# A Minibinder Against a Putative Acetyltransferase

The target was a putative acetyltransferase from the bacterial order Hyphomicrobiales, and its sequence here may represent just one domain. The site lay across several beta strands and the loops and helices beside them. Every structure and binding outcome that follows came from computation, and none was measured.

The target sequence was: MTTLTVSTSIDRETAQLIGDGLNAYNYETAGPHNEQDLWIVARDEDGSLAGGLKGSSEYSWLFVEWLWISSKHRNRGLGAQLLGKAEEVARQRGCVGVHLDSYTFQAPEFYKRLGYEEFGRIDDYPAGHSRVWLKKRL

The starting binder, 91 residues long, was: GKKLVRVELSPEDREAIREYLEELKRSGRPATEEEWEEFLGKVSPELRRALRAQYEIFKDGEVLNGREGNPVLILLSPVLVLDDVVAEVEE

Predicted starting complex, target first:
């Protein structure tokens, strides 16, 4: 008899066993995912943090997890510079594309202007807004 | 007036930041203001002042994408990469 337990937390050992099983299945099925982190950090001339991009590549795709720009650098091209550098690194890693998601209260149109193509959207995520998934082949 | 300061990470500060980031990643939830202040109490006073000033600049910034619900990760991760914090603080 199979028992189902619902919880908001789990012990580390059990979580690791589940994760290891998933990783073993994925590796056996599709080969190594070759996950590599990516950080790109921009500073002002005074050394202050101007913006940043966090991503990771796996299975030959770069996922851009987040892109942040300081208020001093809004609408001055820094976002495009950071994203362009990320695309360059993705190519160097042998990636075939880049993907990300942006809410309509963030910046889906910024990515579209840079050649990203919307491939998914969920409305009312949250209410009054949408979540937009975008990609660009390199 | 305000003064520009550059605070290099001591080994103790670097370890405190690394430990806090690992805890945040393990928890999978946003840090509370109380947890952030508790962490700040564990770093050197100079770093604490700089991080507070940098956090104010960070929270006014624009997020172009991302579901990161823990803004402290966005602030602190670059600090470990850069190994310092540069911020304007009140004299």
């Amino acid at each position: 008899m199979t028992t189902l337990t619902v919880s908001t937390s789990i012990d580390r050992e059990t979580a690791q066993l589940i994760g290891d099983g998933l990783n073993a299945y994925n590796y056996e099925t599709a080969g190594p995912h070759n996950e590599q982190d990516l950080w790109i950090v921009a500073r002002d001339e005074d050394g202050s943090l101007a913006g940043g991009l966090k991503g990771s590549s796996e299975y030959s795709w770069l996922f851009v997890e987040w892109l942040w720009i300081s208020s001093k650098h809004r609408n001055r091209g820094l976002g495009a510079q950071l994203l362009g550098k990320a695309e360059e690194v993705a190519r160097q890693r042998g990636c075939v594309g880049v993907h990300l998601d942006s809410y309509t209260f963030q910046a889906p149109e910024f990515y579209k202007r840079l050649g990203y193509e919307e491939f998914g959207r969920i409305d009312d995520y949250p209410a009054g807004h949408s979540r937009v998934w975008l990609k660009k082949r390199l | 007036g305000k003064k520009l300061v550059r605070v290099e990470l001591s080994p103790e500060d670097r370890e405190a930041i690394r430990e806090y980031l690992e805890e945040l990643k393990r928890s999978g939830r946003p840090a509370t203001e109380e947890e952030w202040e508790e962490f700040l109490g564990k770093v050197s006073p100079e770093l604490r002042r700089a991080l507070r000033a940098q956090y104010e600049i960070f929270k006014d910034g624009e997020v172009l994408n991302g579901r990161e619900g823990n803004p402290v990760l966005i602030l602190l991760s670059p600090v470990l990469v850069l190994d310092d914090v540069v911020a304007e603080v009140e004299e």

In the starting model, the binder's second strand ran alongside target Leu67 and Ile69. Its third helix met target Trp68, its fourth helix lay over target Trp39, Val41 and Trp66, and its third strand reached the loop around target Gly47. Each mutant was built on the best design so far, which I will call the working design, and was compared with it.

## The second strand and the helix before it

We begin with V63F, which was checked in silico and looked like an upgrade. Binder Val63, in the second strand, had only grazed target Leu67, Trp68 and Gln106. Phenylalanine packed against two target tryptophans, Trp66 and Trp68, and elsewhere binder Gln54 picked up a contact with target Leu49. The larger ring probably covered aromatic surface that valine was too short to reach. V63F entered the working design.

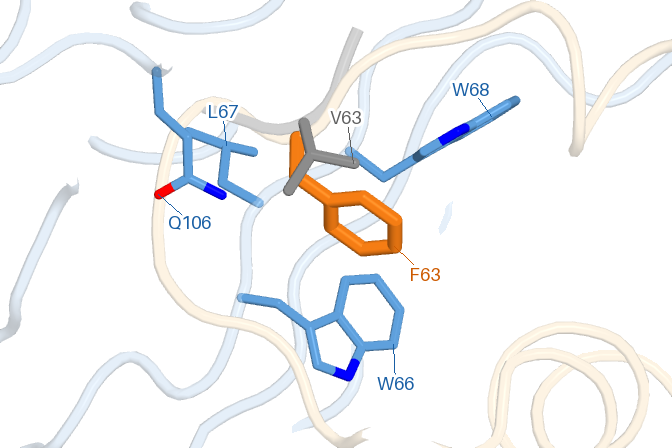
The V63F replacement, with the old side chain in gray, the new one in orange, and target Trp66, Leu67, Trp68 and Gln106 in blue. The close-ups each come from a single predicted structure, whose polar contacts are dashed; the discussion ignores those that don't recur across predictions.

The I57W/N65T mutant was expected to bind far more weakly than the working design. Binder Ile57, in the third helix, had made only glancing contact with the target. Binder Asn65, however, had hydrogen-bonded to the backbone of target Val64, Leu67 and Asp101, and also to Tyr111. The mutant could not be placed reliably on the target. Threonine may have been too short to rebuild that network, though the bulky tryptophan could also have been responsible.

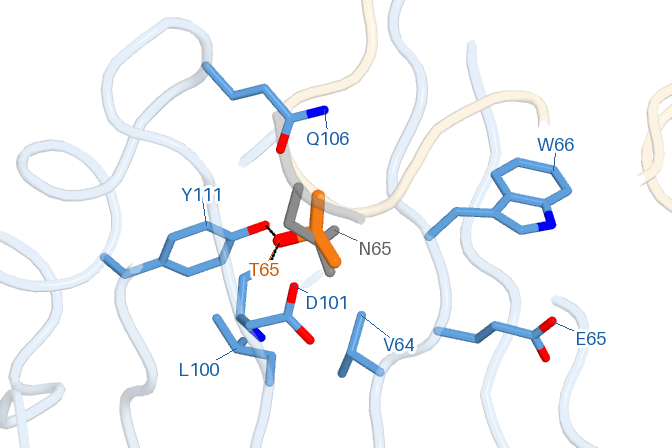
N65T, shown with target residues including Val64, Trp66, Asp101 and Tyr111.

For predicted binding, D60E was neutral. Binder Asp60, in the third helix, had made a hydrogen bond to target Ser71, whereas the longer glutamate merely brushed Ser71 and Arg74. That bond apparently mattered little, at least while the side chain remained acidic. The working design kept aspartate.

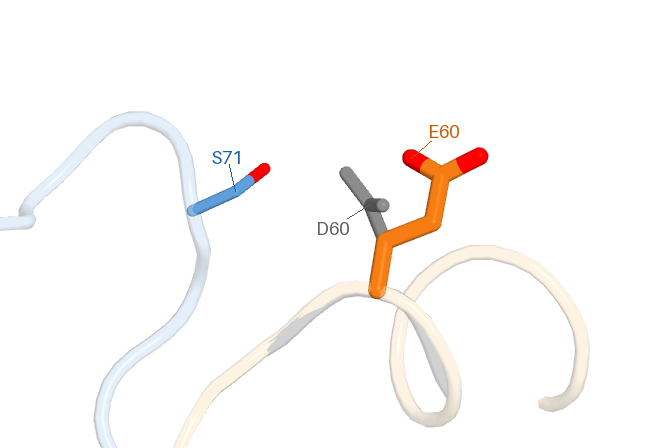
D60E beside target Ser71.

## The third strand

With V86S, modelled binding suffered. Binder Val86 had rested against Gly47 and Ser48 in a target loop, and serine kept only the Gly47 contact. A smaller, polar side chain presumably covered this surface less well, and valine stayed.

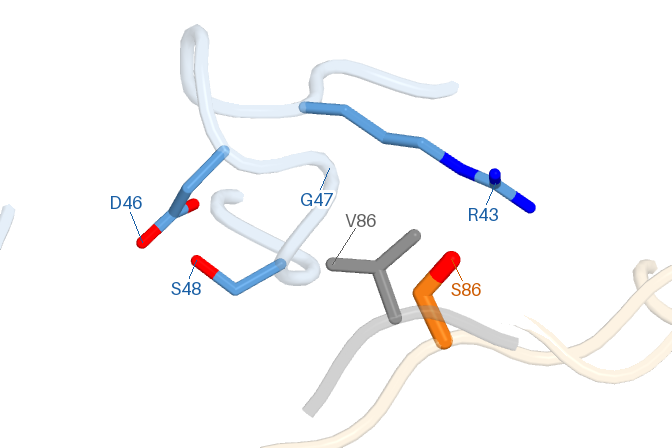
V86S with target Arg43, Asp46, Gly47 and Ser48.

## Around the strand pairing

Checked in silico, L64E looked like a severe downgrade. Binder Leu64 had sat among target Leu67, Ile69, Ala107, Phe110 and Tyr111, while its backbone hydrogen-bonded to the target. With glutamate, no dependable complex emerged. Burying a carboxylate means stripping away its water, and this largely hydrophobic pocket probably offered little in return.

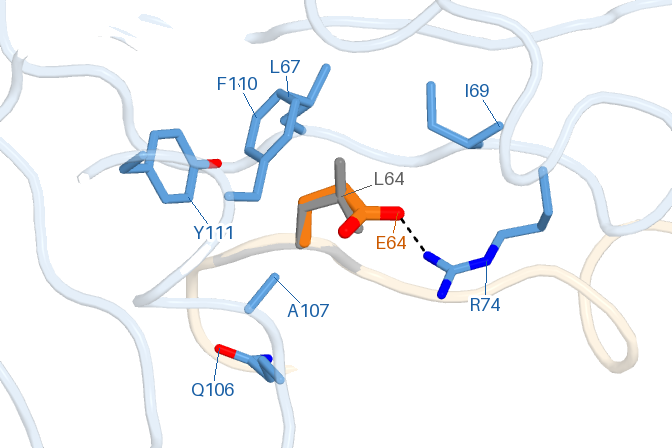
L64E among target residues including Leu67, Ile69, Ala107, Phe110 and Tyr111.

The D60L mutant was predicted to bind much more weakly, and its position on the target was uncertain. Recall that glutamate had given up the hydrogen bond to target Ser71 at no evident cost, so losing that bond is a poor explanation. More plausibly, this position in the binder's helix needed an acidic, or at least polar, side chain.

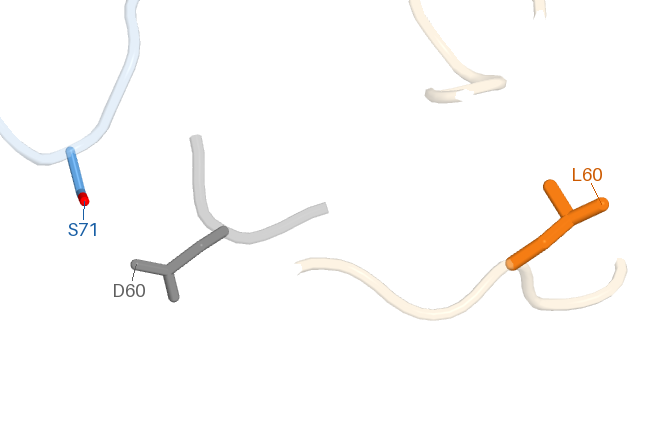
D60L near target Ser71, with the mutant laid onto the earlier design's pose.

For computed binding, I57Y/L82I was highly detrimental. Binder Ile57 had lightly touched target Leu49, Trp68 and Ser70, while binder Leu82, in the fourth helix, had packed against target Val41 and Arg43. The mutant gave no trustworthy arrangement to inspect. An aromatic ring at position 57 may have been too bulky, as with the earlier tryptophan, but beta-branched isoleucine could also have disturbed the helix at 82. Neither replacement was tested alone.

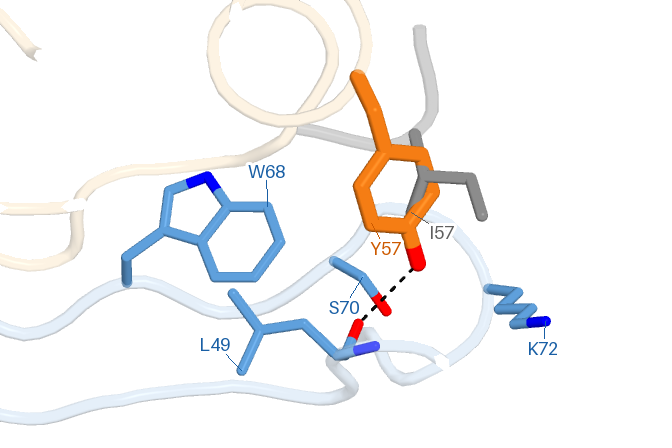
I57Y with target Leu49, Trp68, Ser70 and Lys72.

As for F63E, predicted binding suffered badly. Binder Phe63 had leaned on target Trp66 and Trp68, and with glutamate there the model found no convincing fit. So phenylalanine ranked above valine, and glutamate far below phenylalanine, suggesting that these tryptophans favored a broad, nonpolar partner.

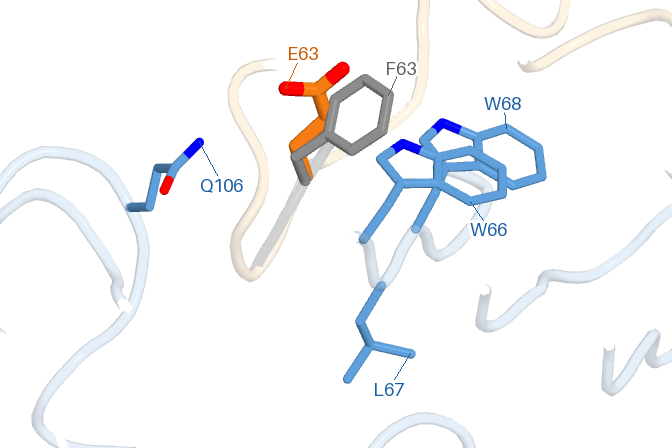
F63E alongside target Trp66, Leu67, Trp68 and Gln106.

In silico, N65L looked like a major downgrade. Leucine is close to asparagine in size, but its side chain cannot form the hydrogen bonds that binder Asn65 had made to the target backbone and Tyr111. No reliable binding mode was found. Because this replacement came alone, it gave the clearest reason to infer that the amide itself mattered.

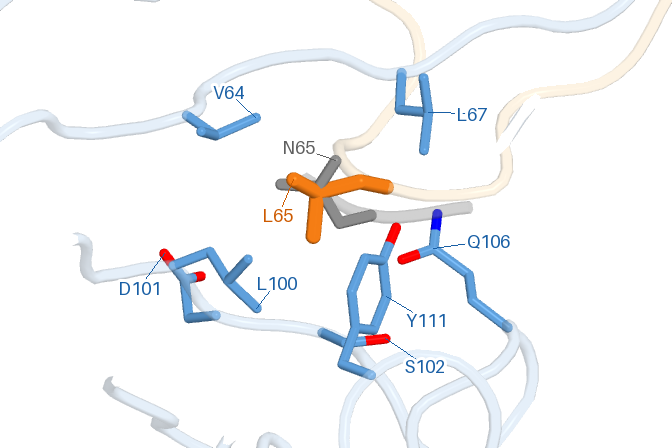
N65L with target residues including Val64, Leu67, Asp101 and Tyr111.

The N65V/I74L mutant was expected to hold the target far more weakly. It removed the same amide and also reshaped binder Ile74, which had contacted target Trp66 from the fourth helix. Again the complex was too uncertain to interpret. Loss of the asparagine's hydrogen bonds would fit all three replacements at position 65, although the effect of I74L could not be separated. The working design still carried only V63F.

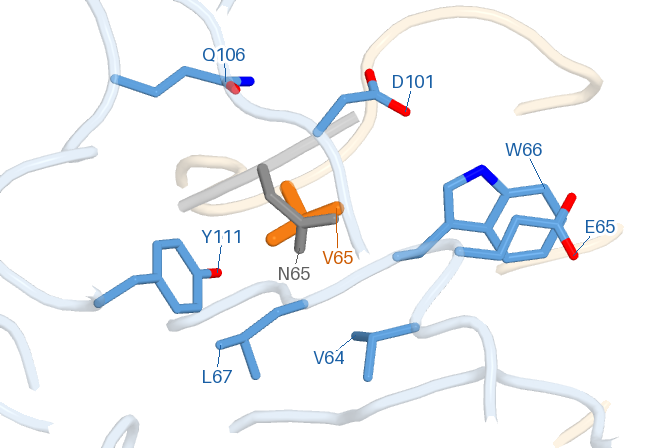
N65V with target residues including Val64, Trp66, Leu67 and Tyr111.

## The fourth helix and the nearby loop

For predicted binding, P78F was strongly beneficial. In the working design, binder Pro78 had packed only against target Trp39. Phenylalanine kept that contact and extended to target Val41, Leu49, Gly52 and Trp66. Glycine has no side chain, so target Gly52 probably left a hollow among these nonpolar neighbors that a ring could fill. Removing a proline may also have suited the helix. P78F was carried forward with V63F.

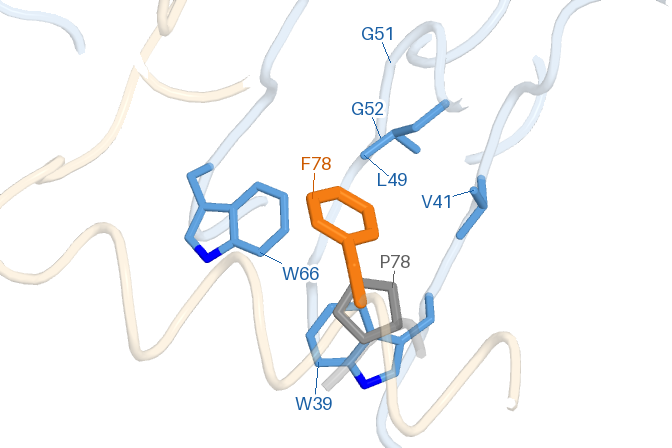
P78F with target Trp39, Val41, Leu49, Gly51, Gly52 and Trp66.

With S77V, one position earlier, modelled binding fell sharply. Both serine and valine at this binder position lay against target Trp39, so the contacts did not explain the result. A branched side chain might have fitted poorly in the helix, but that is conjecture. Serine was retained.

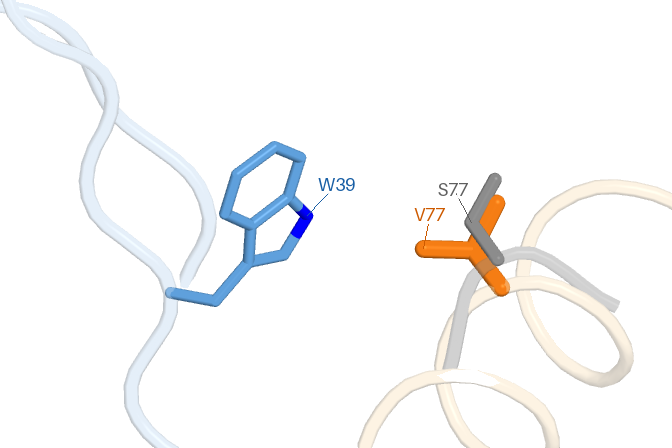
S77V next to target Trp39.

G69F, checked computationally, looked like a wash. This binder loop position made no persistent contact with the target as either glycine or phenylalanine. Elsewhere, binder Phe78 lost its contact with target Trp39, without an evident penalty. The added ring seemed to have found no partner, and it was not kept.

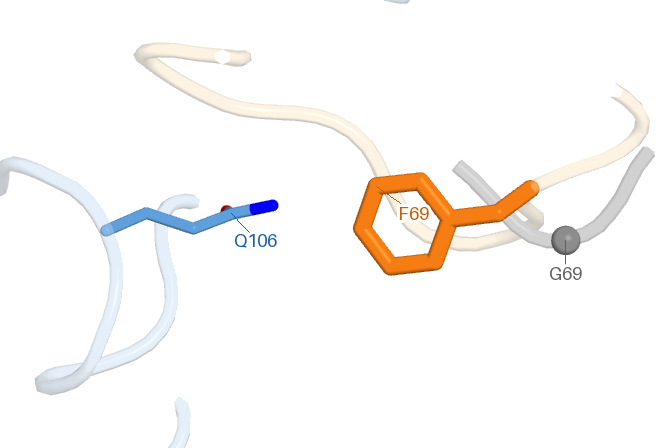
G69F shown with target Gln106.

## Across the helices, strands and loop

D60E came up again, now in the design containing Phe78, and was expected to bind about as tightly as that design. Here both aspartate and glutamate only skimmed target Ser71. The two acids again appeared interchangeable, and the binder kept Asp60.

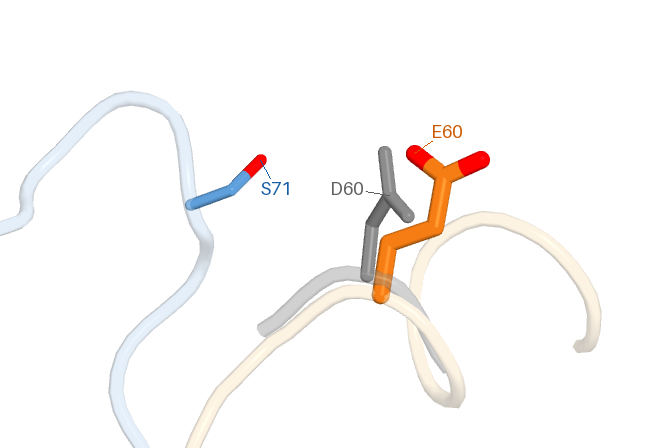
D60E shown with target Ser71.

For computed binding, E62Q/F78Y was detrimental. In the second strand, binder Gln62 preserved glutamate's backbone pairing with target Ile69 and its packing against Arg74, but lacked the negative charge. Binder Tyr78 kept the phenylalanine's contacts and added hydrogen bonds to the backbone of target Gly52 and Leu53. Notice that extra hydrogen bonds did not guarantee a better prediction. Burying the hydroxyl, removing the charge near target Arg74, or both may have outweighed them. Neither replacement was kept.

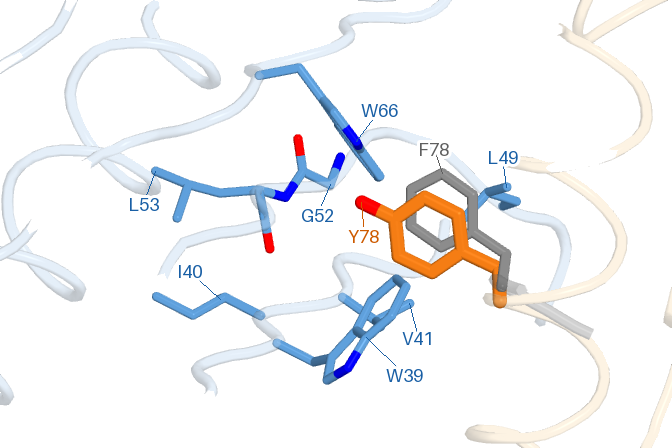
F78Y among target residues including Trp39, Val41, Gly52, Leu53 and Trp66.

In the case of G66S/L75F, predicted binding improved. Binder Gly66, in the loop, had made backbone hydrogen bonds to target Asp101 and Gln106, and serine retained only the latter. Binder position 75, in the fourth helix, had no lasting target contact before or after.

Nearby, binder Asn65 gained hydrogen bonds to the backbone of target Glu65 and Leu67, while binder Phe63 lost contact with target Trp66 and binder Leu64 lost its backbone bond to target Ala107. These mixed changes offered no clear explanation. The pair may have adjusted the binder's own shape, and neither replacement could be credited alone. Both joined the working design.

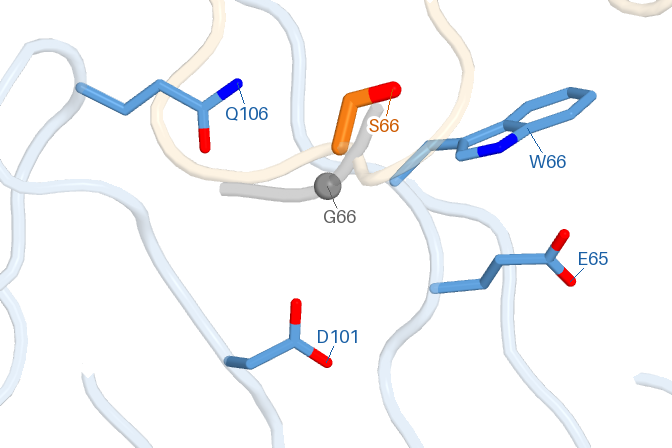
G66S with target Glu65, Trp66, Asp101 and Gln106.

Evaluated in silico, F58V/V86H looked like a large downgrade. In the third helix, binder Val58 still touched target Trp68 but lacked the backbone hydrogen bond that Phe58 had made to it. Binder His86 hydrogen-bonded to target Arg43 and the Asp46 backbone, yet lost valine's contact with Ser48, just as serine had. Binder Leu82 also lost a backbone bond to target Arg43 and its packing against Leu49. Poorer packing at either replaced position could have contributed, and the pair was set aside.

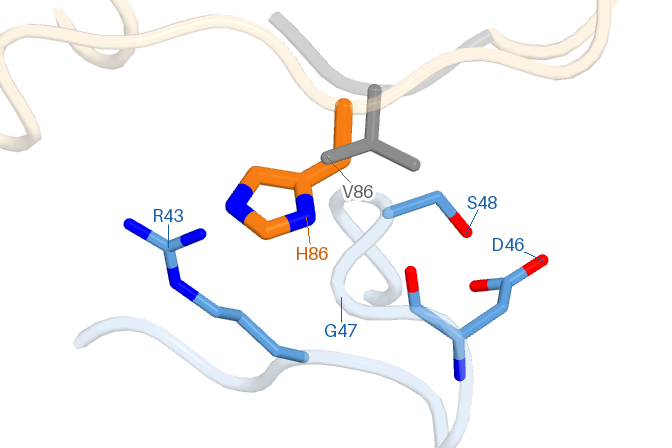
V86H with target Arg43, Asp46, Gly47 and Ser48.

## The whole interface

The best design overall carried V63F/G66S/L75F/P78F and was predicted to bind far better than the start, with a confidently modelled interface.

Its sequence was: GKKLVRVELSPEDREAIREYLEELKRSGRPATEEEWEEFLGKVSPELRRALRAQYEIFKDGEFLNSREGNPVLIFLSFVLVLDDVVAEVEE

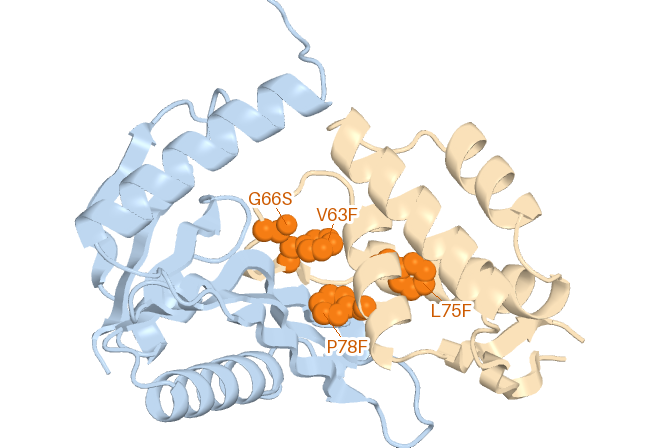
The final complex, with the target in pale blue, the binder in pale orange, and side chains that differ from the start as orange spheres.

So what did this target want from a binder? The predictions favored a strand paired with the backbone of target Leu67 and Ile69, carrying an aromatic ring at binder position 63 against target Trp68, a leucine at 64 in the hydrophobic pocket, and an asparagine at 65 bonding to the target backbone and Tyr111. On the binder's fourth helix, they favored phenylalanine at 78, spread over the patch around target Trp39, Val41 and Gly52. In supporting roles, they preferred an acidic residue at binder position 60, serine over valine at 77, and valine over serine at 86.

They argued against glutamate at binder positions 63 and 64, leucine at 60, and giving up the amide at 65. Aromatic residues at 57, valine at 58, glutamine at 62 and tyrosine at 78 also deserved caution, although the evidence against those came only from paired replacements.